The target is a protein from Verrucomicrobiota that contains an Mrr-like N-terminal domain, of the kind found in restriction system proteins. The sequence used here may represent just one domain of it.

Target sequence: MTTLHIDSLVALGAAGDFGLPLDTLLADLRRGRHRSLAQPQCEKALRDLADRSLAAPYESELGVARWRITARGRSALAEEGVG

Starting design, a helical minibinder of 79 residues: SARVRRQVKKTLKEIKKAAKRAESEEQVREIKEFLKKLIAAYRKHGGDDAEIYKEMARLMKELDEKLAELRRREEAERQ

Co-folded model of the target and the binder:
Amino acid sequence: MTTLHIDSLVALGAAGDFGLPLDTLLADLRRGRHRSLAQPQCEKALRDLADRSLAAPYESELGVARWRITARGRSALAEEGVG
Amino acid sequence: SARVRRQVKKTLKEIKKAAKRAESEEQVREIKEFLKKLIAAYRKHGGDDAEIYKEMARLMKELDEKLAELRRREEAERQ
């Protein structure tokens, strides 16, 4: 996993099963070490994680797609030594 | 933590905005369900910020008031 994938899973993990919409995740990553991150790059990282079953999208009651970490994603963070 | 507090506060603002835009009882009920899930998630992960819980409670009350308002409007329009 790249640092972008790891940081995305950490941010999603902090939100638990509730998850985050894309714009919140993007802002959170830009606040950290991904200050120049563009939205398409963030979307690609999420698709990569979904392809590996580490994160998943879902439609919230507000009608806005959210992303959440899976159990497999939490295991992947543990293997990277990220708490 | 600071990250969790920022995420929850932003989500509360989104819920408040959605409540203002809601035009039907169904929309308000869905927003209430989402707020209930947010409260449960915050509590499950050890959330202890009293001001956040106060804001959640105020927003739940606002949603209940909005629901009652929309019920009155929909009843009046069916007359």
């Amino acid at each position: 996993m790249t640092t972008l994938h790891i940081d995305s899973l950490v941010a999603l993990g902090a939100a638990g099963d509730f998850g985050l919409p894309l714009d919140t995740l993007l802002a959170d990553l830009r606040r950290g070490r991904h200050r120049s991150l563009a939205q398409p790059q963030c979307e690609k990282a999420l698709r990569d994680l979904a392809d590996r079953s580490l994160a998943a999208p879902y439609e919230s009651e507000l009608g806005v797609a959210r992303w959440r970490i899976t159990a497999r994603g939490r295991s992947a963070l543990a293997e990277e030594g990220v708490g | 933590s600071a990250r969790v507090r920022r995420q929850v506060k932003k989500t509360l603002k989104e819920i408040k905005k959605a409540a203002k835009r809601a035009e039907s009882e169904e929309q308000v009920r869905e927003i209430k369900e989402f707020l209930k899930k947010l409260i449960a998630a915050y509590r499950k992960h050890g959330g202890d910020d009293a001001e956040i819980y106060k804001e959640m409670a105020r927003l739940m009350k606002e949603l209940d008031e909005k629901l009652a308002e929309l019920r009155r409007r929909e009843e009046a329009e069916r007359q």

The site on the target spans helical residues (Ala14, Ala15, Asp23, Thr24, Asp28 and Arg31), loop residues (Phe18, Leu20, Pro21, Glu61 and Leu62) and strand residues (Ser60 and Arg66). The binder faces it with its first two helices. All structures and binding effects described here are computed rather than measured, and may be mistaken. Each design makes one or two replacements in the best design so far and is compared with it.

## Design 1: F34K

Binder Phe34, in the second helix, lies against target Phe18, Ser60, Glu61, Leu62 and Arg66. Carrying F34K, the binder is predicted to be a weaker hit than the starting design, and the replacement is dropped. No reliable bound arrangement emerges. A flexible, charged lysine is probably a poor substitute for a ring nestled beside Phe18 and Leu62.

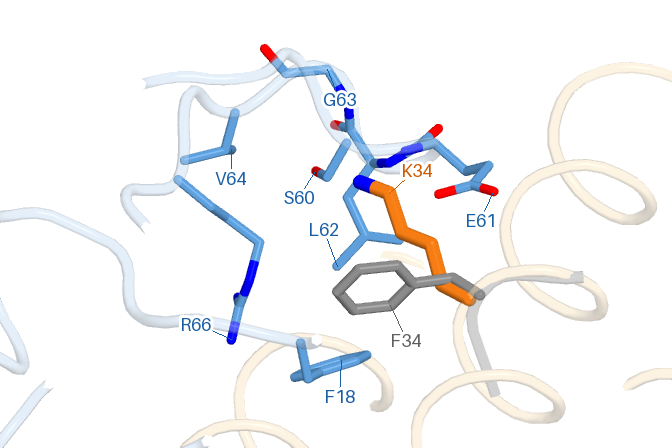
F34K overlaid on the earlier pose near target Phe18, Leu62 and Arg66, with the old side chain gray, the new one orange and target residues blue. Here and below, any dashes link polar atoms that lie close in one sampled model; the text goes by what most predictions agree on, which may be fewer bonds.

## Design 2: T11E and E33H

Binder Thr11, in the first helix, rests on target Phe18, while Glu33, in the second, has no consistent partner. Adding T11E and E33H should weaken binding, so neither is kept. The variant cannot be placed with confidence. A long acidic side chain may fit poorly beside Phe18, but its effect cannot be separated from that of the histidine.

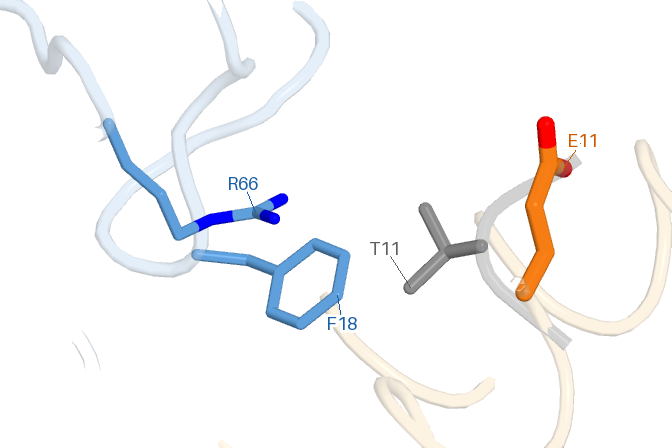
T11E with target Phe18 and Arg66.

## Design 3: E14V and L38F

Binder Glu14, in the first helix, sits near the similarly charged target Asp23, and Leu38, in the second, contacts target Phe18. With E14V and L38F, the modelled complex seems more loosely bound, and the pair is discarded. Its geometry is uncertain. Any relief of charge repulsion may be outweighed by crowding at Phe18, or by valine's low preference for helices.

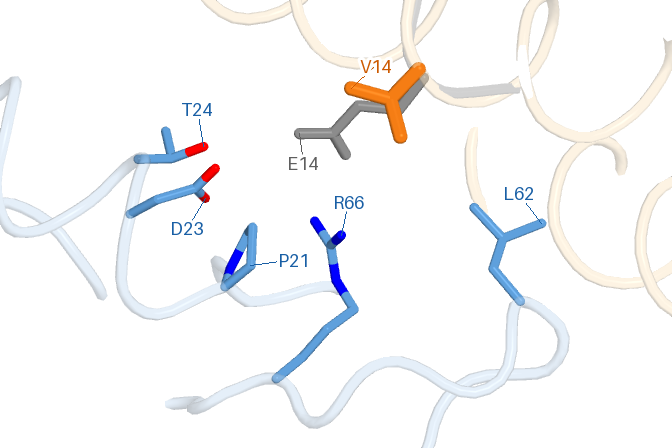
E14V overlaid on the earlier pose near target Pro21, Asp23, Leu62 and Arg66.

## Design 4: R3W and T11I

Near the start of the first helix, binder Arg3 touches target Ala11 and forms a salt bridge with target Asp28; Thr11 meets target Phe18. The binder carrying R3W and T11I is predicted to underperform the starting design, which stays in place. No dependable binding mode is found. Both replacements trade polar groups for hydrophobic bulk, and either could disturb the seating of the helix.

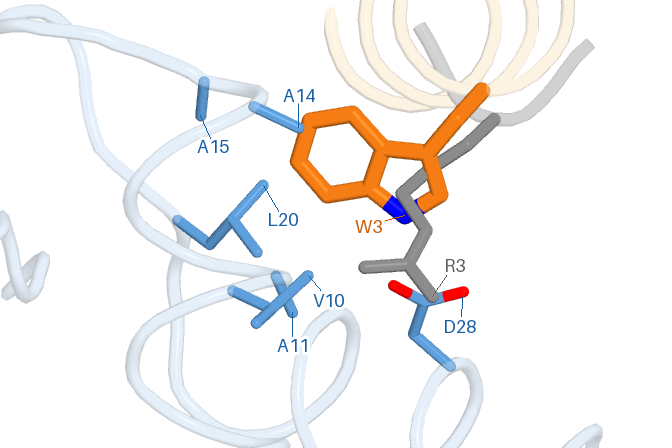
R3W overlaid on the earlier pose near target Ala11, Ala14, Leu20 and Asp28.

## Design 5: R3N and F34L

These replacements alter binder Arg3, paired with target Asp28, and Phe34, which lies among target Phe18, Leu62 and their neighbours. The R3N and F34L variant, set against the starting design, is a weaker predicted binder and is not retained. Its position on the target is unresolved. Leucine is hydrophobic but may not cover the surface that a flat ring does, although the change at Arg3 could also contribute.

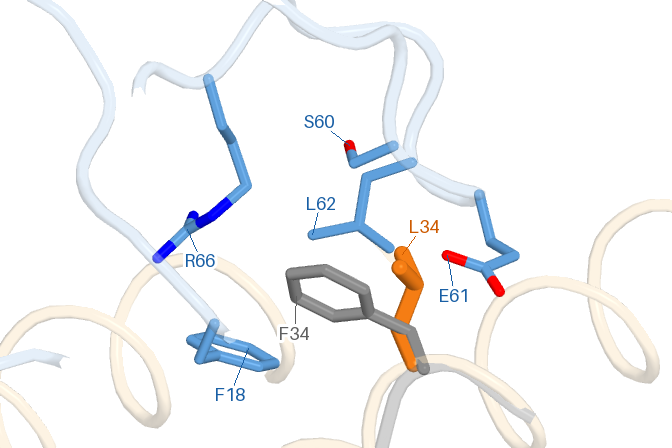
F34L overlaid on the earlier pose near target Phe18, Glu61, Leu62 and Arg66.

## Design 6: E30A and H45K

In the second helix, binder Glu30 only grazes target Glu61, and His45 only grazes target Gly16. With E30A and H45K, the binder is predicted to be a stronger hit, and it becomes the best design so far. Lys45 donates a hydrogen bond to the backbone of target Gly13 and rests on target Ala14, while Ala30 remains peripheral. Lysine's reach and the removal of an acid near Glu61 are both plausible contributors.

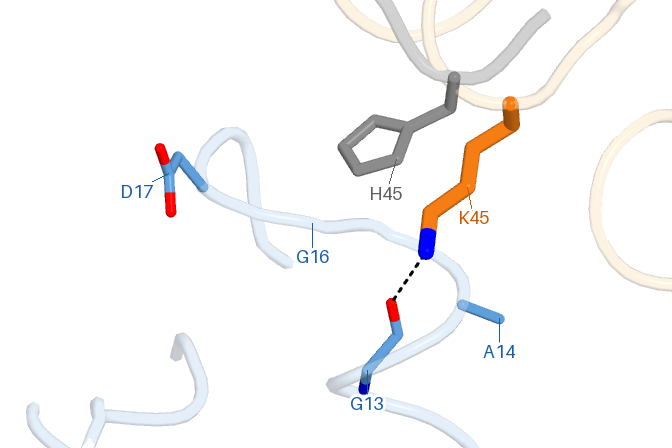
H45K with target Gly13, Ala14, Gly16 and Asp17.

## Design 7: R6E and A30V

Binder Arg6, in the first helix, forms a salt bridge with target Asp28 and lies along target Arg31 despite their shared charge. Ala30 has only fleeting contact with target Glu61. Adding R6E and A30V should make binding much weaker, and both are rejected. No credible complex is obtained. Glutamate might complement Arg31, but it would also face Asp28, and that repulsion may dominate; the valine's part is unknown.

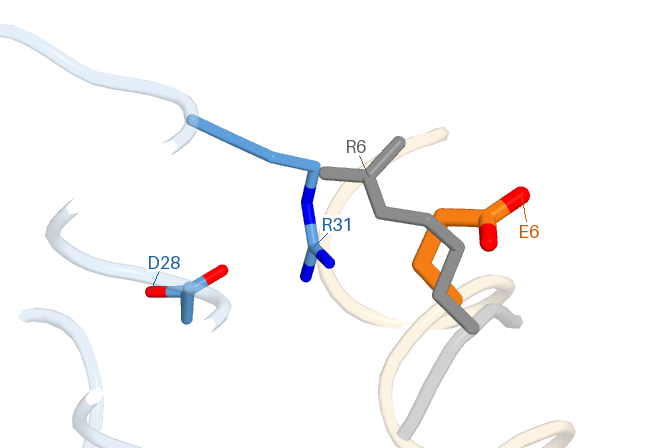
R6E with target Asp28 and Arg31.

## Design 8: T11D

Binder Thr11 still rests on target Phe18. With T11D alone, the predicted complex seems far more loosely bound, so threonine stays. The binder has no well-defined placement. Putting a carboxylate against an aromatic ring may be costly unless a positive partner compensates, though there are no reliable contacts here to confirm this.

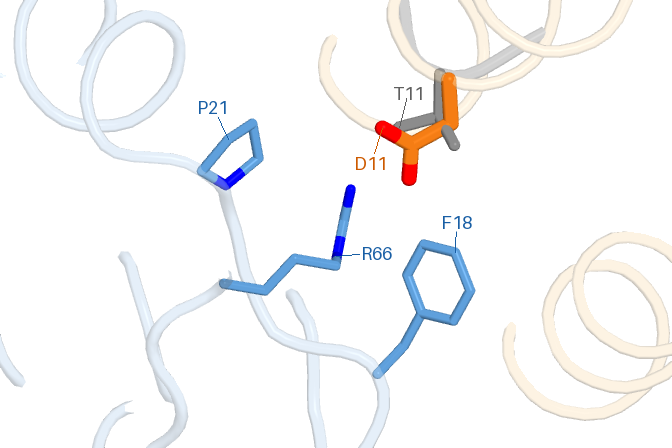
T11D overlaid on the earlier pose near target Phe18, Pro21 and Arg66.

## Design 9: A30K and R43K

Binder Ala30 lies at the fringe of target Glu61, and Arg43, further along the second helix, makes no lasting contact. The binder carrying A30K and R43K is predicted to outperform the best design so far, and takes its place. Neither lysine engages the target closely, although binder Val4 now meets target Ala14 and binder Lys10 lies against target Asp23. Longer-range attraction between Lys30 and Glu61 may help, but the contacts do not settle the cause.

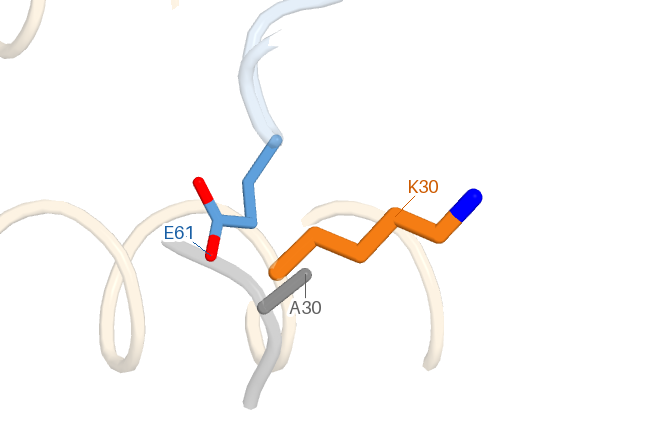
A30K with target Glu61.

## Design 10: R6Q and Q7L

Binder Arg6 lies along target Arg31. Its neighbour Gln7 touches target Leu20 and hydrogen-bonds to target Asp28 and the backbone of target Ala11. The R6Q and Q7L variant is a much weaker predicted binder than the best design so far and is set aside. Leu7 still meets Leu20 but cannot make the hydrogen bonds, and Gln6 has no steady partner. Binder Arg3 and Val4 also lose their packing against the target, suggesting that this end of the helix has lost its anchoring.

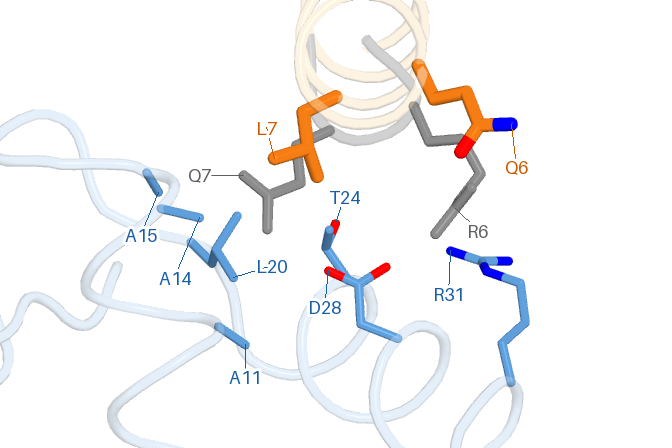
Q7L and R6Q with target Ala11, Leu20, Asp28 and Arg31.

## Design 11: R6Q and F34L

Here the replacements remove binder Arg6 from beside target Arg31 and Phe34 from the patch around target Phe18 and Leu62. Bearing R6Q and F34L, the binder is predicted to be a far weaker hit, and neither is adopted. It finds no convincing orientation. Each replacement has already appeared in a less favourable pair, so both are suspect, but neither has been tested alone.

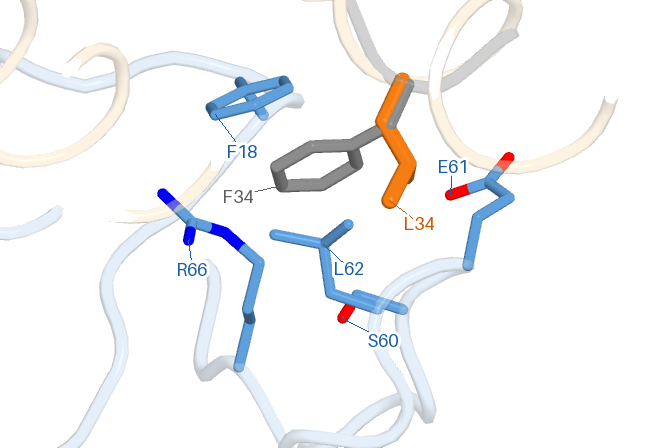
F34L overlaid on the earlier pose near target Phe18, Ser60, Leu62 and Arg66.

## Design 12: A41L

Binder Ala41, in the second helix, sits against target Phe18. Adding A41L should make little difference to binding, and alanine is retained. Leucine keeps the Phe18 contact and also reaches target Ala15. Elsewhere, binder Lys10 gains a salt bridge with target Asp23, while binder Val4 leaves target Ala14. The position appears to have room for a larger hydrophobic group without profiting from it.

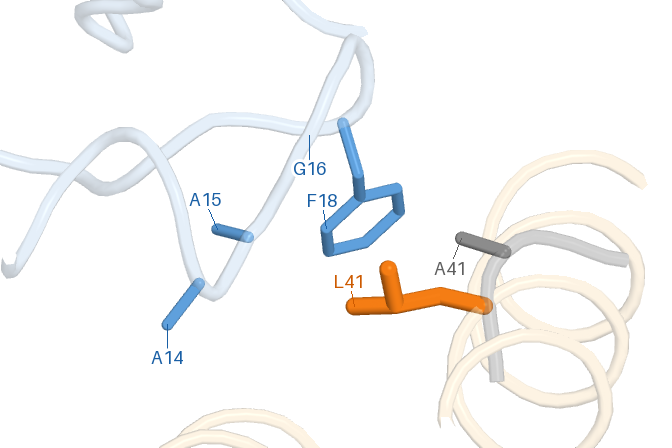
A41L with target Ala14, Ala15 and Phe18.

## Design 13: F34Y and K45L

Binder Phe34 occupies the patch by target Phe18, Leu62 and Arg66, while Lys45 touches target Ala14 and bonds to the backbone of target Gly13. With F34Y and K45L, the modelled complex seems much more loosely bound, and the pair is dropped. Tyr34 preserves most of the packing and hydrogen-bonds to Arg66. Leu45 meets target Ala15 but gives up the backbone bond, and binder Gln7 loses its own to target Ala11. These losses may outweigh the new bond, though the tyrosine could itself be shifting the binder.

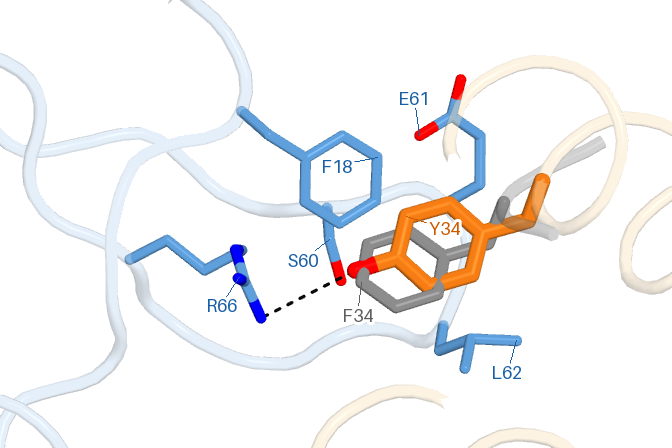
F34Y with target Phe18, Glu61, Leu62 and Arg66.

## Design 14: T11D

Binder Thr11, against target Phe18, is again replaced by aspartate, now in a binder containing Lys30 and Lys43. This binder carrying T11D is predicted to outperform the best design so far, and is carried forward. Asp11 forms a salt bridge with target Arg66, while binder Glu14 loses its bridge to that residue. Binder Gln7 gains contact with target Thr24 and Lys10 pairs with target Asp23, although Arg3 and Val4 shed contacts.

The new pairing probably suits the first helix. However, the same replacement fared far worse in Design 8, and the contacts do not explain how the two lysines would reverse its effect. The benefit is best treated as uncertain and dependent on context.

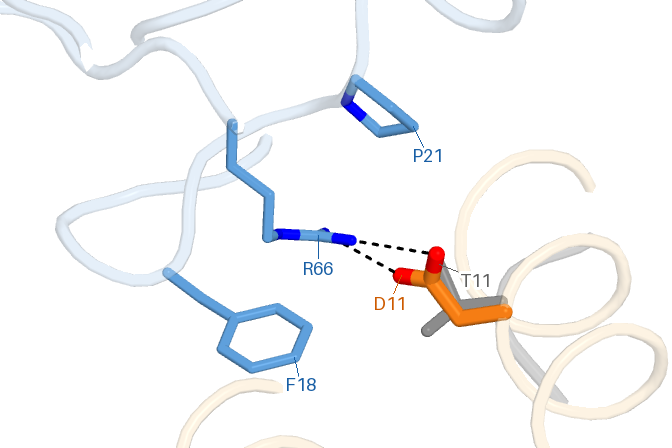
T11D with target Phe18, Pro21 and Arg66.

## Design 15: Q7G

Binder Gln7 lies against target Leu20 and Thr24 and hydrogen-bonds to target Asp28. The Q7G variant, set against the best design so far, is a far weaker predicted binder, so glutamine stays. No trustworthy bound structure results. Glycine removes the side chain and tends to destabilise helices. Together with Design 10, this suggests that the position needs both packing and a polar tip.

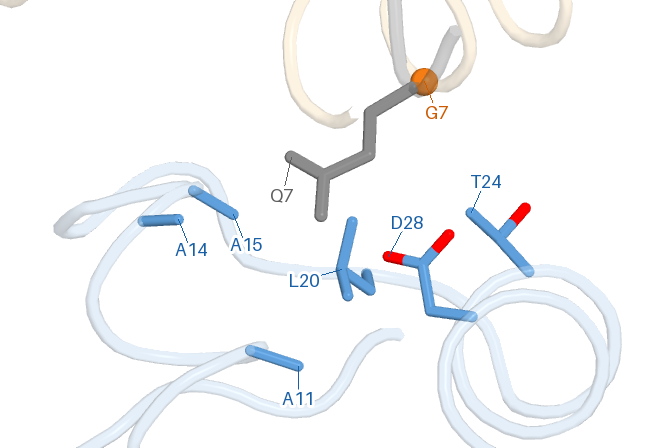
Q7G overlaid on the earlier pose near target Leu20, Thr24 and Asp28.

## Design 16: D11S and E33N

Binder Asp11 pairs with target Arg66, and Glu33 now lies against target Glu61, acid beside acid. With D11S and E33N, the binder is predicted to be a comparable hit, and the best design so far is unchanged. Ser11 only brushes target Phe18 and Arg66, but binder Glu14 resumes its bridge to Arg66, and Asn33 hydrogen-bonds to Glu61. The contacts from binder Gln7 to target Thr24 and from Lys10 to target Asp23 lapse. Gains and losses probably cancel, with Arg66 accepting either acid as its partner.

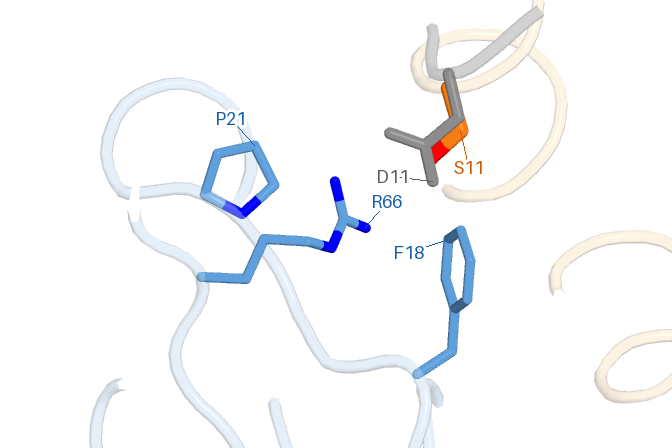
D11S with target Phe18, Pro21 and Arg66.

## Design 17: K10T and K30Y

Binder Lys10, in the first helix, forms a salt bridge with target Asp23, while Lys30 skims target Glu61. Adding K10T and K30Y should weaken binding greatly, and neither is kept. The binding mode is undetermined. Threonine may be too short to reach Asp23, and the pair also removes two positive charges facing acidic residues.

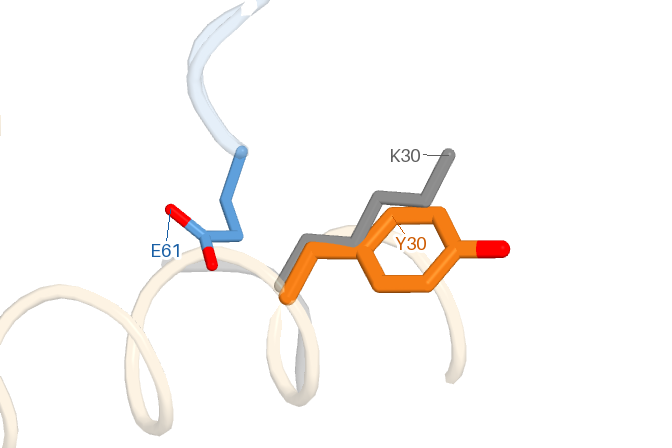
K30Y overlaid on the earlier pose near target Glu61.

## Design 18: R3H and K10Y

Binder Arg3 now touches only target Ala11, and Lys10 pairs with target Asp23. With R3H and K10Y, the predicted complex seems more tightly bound, and both are adopted. His3 makes no persistent contact, whereas Tyr10 lies against target Pro21 and Asp23 and hydrogen-bonds to the latter. Aromatic rings pack well on proline, and the hydroxyl still serves the acid. Tyrosine is thus the likelier source of the gain, although it is not tested alone.

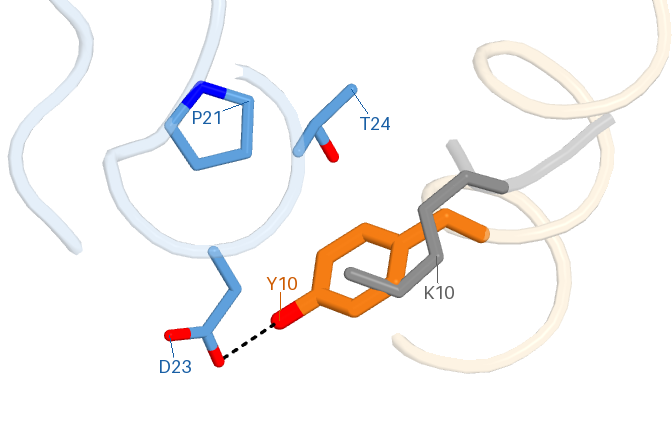
K10Y with target Pro21, Asp23 and Thr24.

## The resulting binder and its site

Design 18 is the best overall. It differs from the start by R3H, K10Y, T11D, E30K, R43K and H45K, and is predicted to bind far better, with a confidently modelled interface.

Final sequence: SAHVRRQVKYDLKEIKKAAKRAESEEQVRKIKEFLKKLIAAYKKKGGDDAEIYKEMARLMKELDEKLAELRRREEAERQ

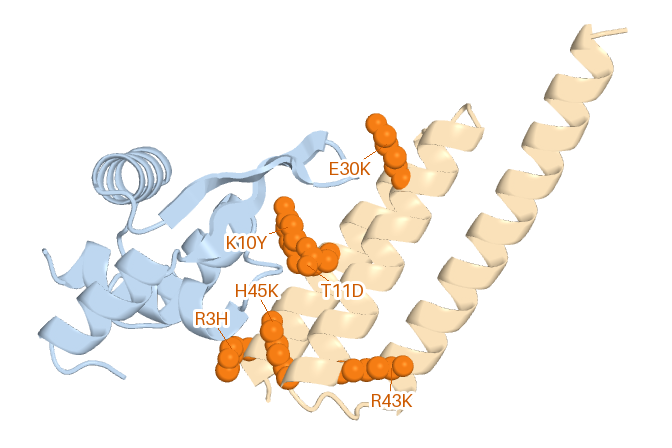
The final complex, with the target pale blue, the binder pale orange and side chains that differ from the start as orange spheres.

On the binder's second helix, the predictions favour a hydrophobic face: Phe34, Leu38 and Ala41 around target Phe18, with Ile31 and Phe34 on target Leu62. Phenylalanine is preferred at position 34, since every design with lysine, leucine or tyrosine there fares worse, though only lysine is tested alone. Position 41 also tolerates leucine. Lysines suit the margins, with Lys30 and Lys37 beside target Glu61 and Lys45 near target Ala14 and Ala15.

On the first helix, the predictions favour side chains that combine packing with polar bonding: Gln7 between target Leu20, Thr24 and Asp28, and Tyr10 over target Pro21 and Asp23. Target Arg66 appears to welcome an acid from position 11 or 14, though the value of Asp11 depends on the surrounding sequence. Position 3 needs no steady contact in the final design.

The changes to avoid, on these predictions, are replacing Phe34, stripping position 7 of its amide, shortening position 10, and exchanging Arg6 merely because it lies near another positive charge. Added hydrophobic bulk is no dependable gain, and appears most useful where the side chain also keeps a polar partner on the target.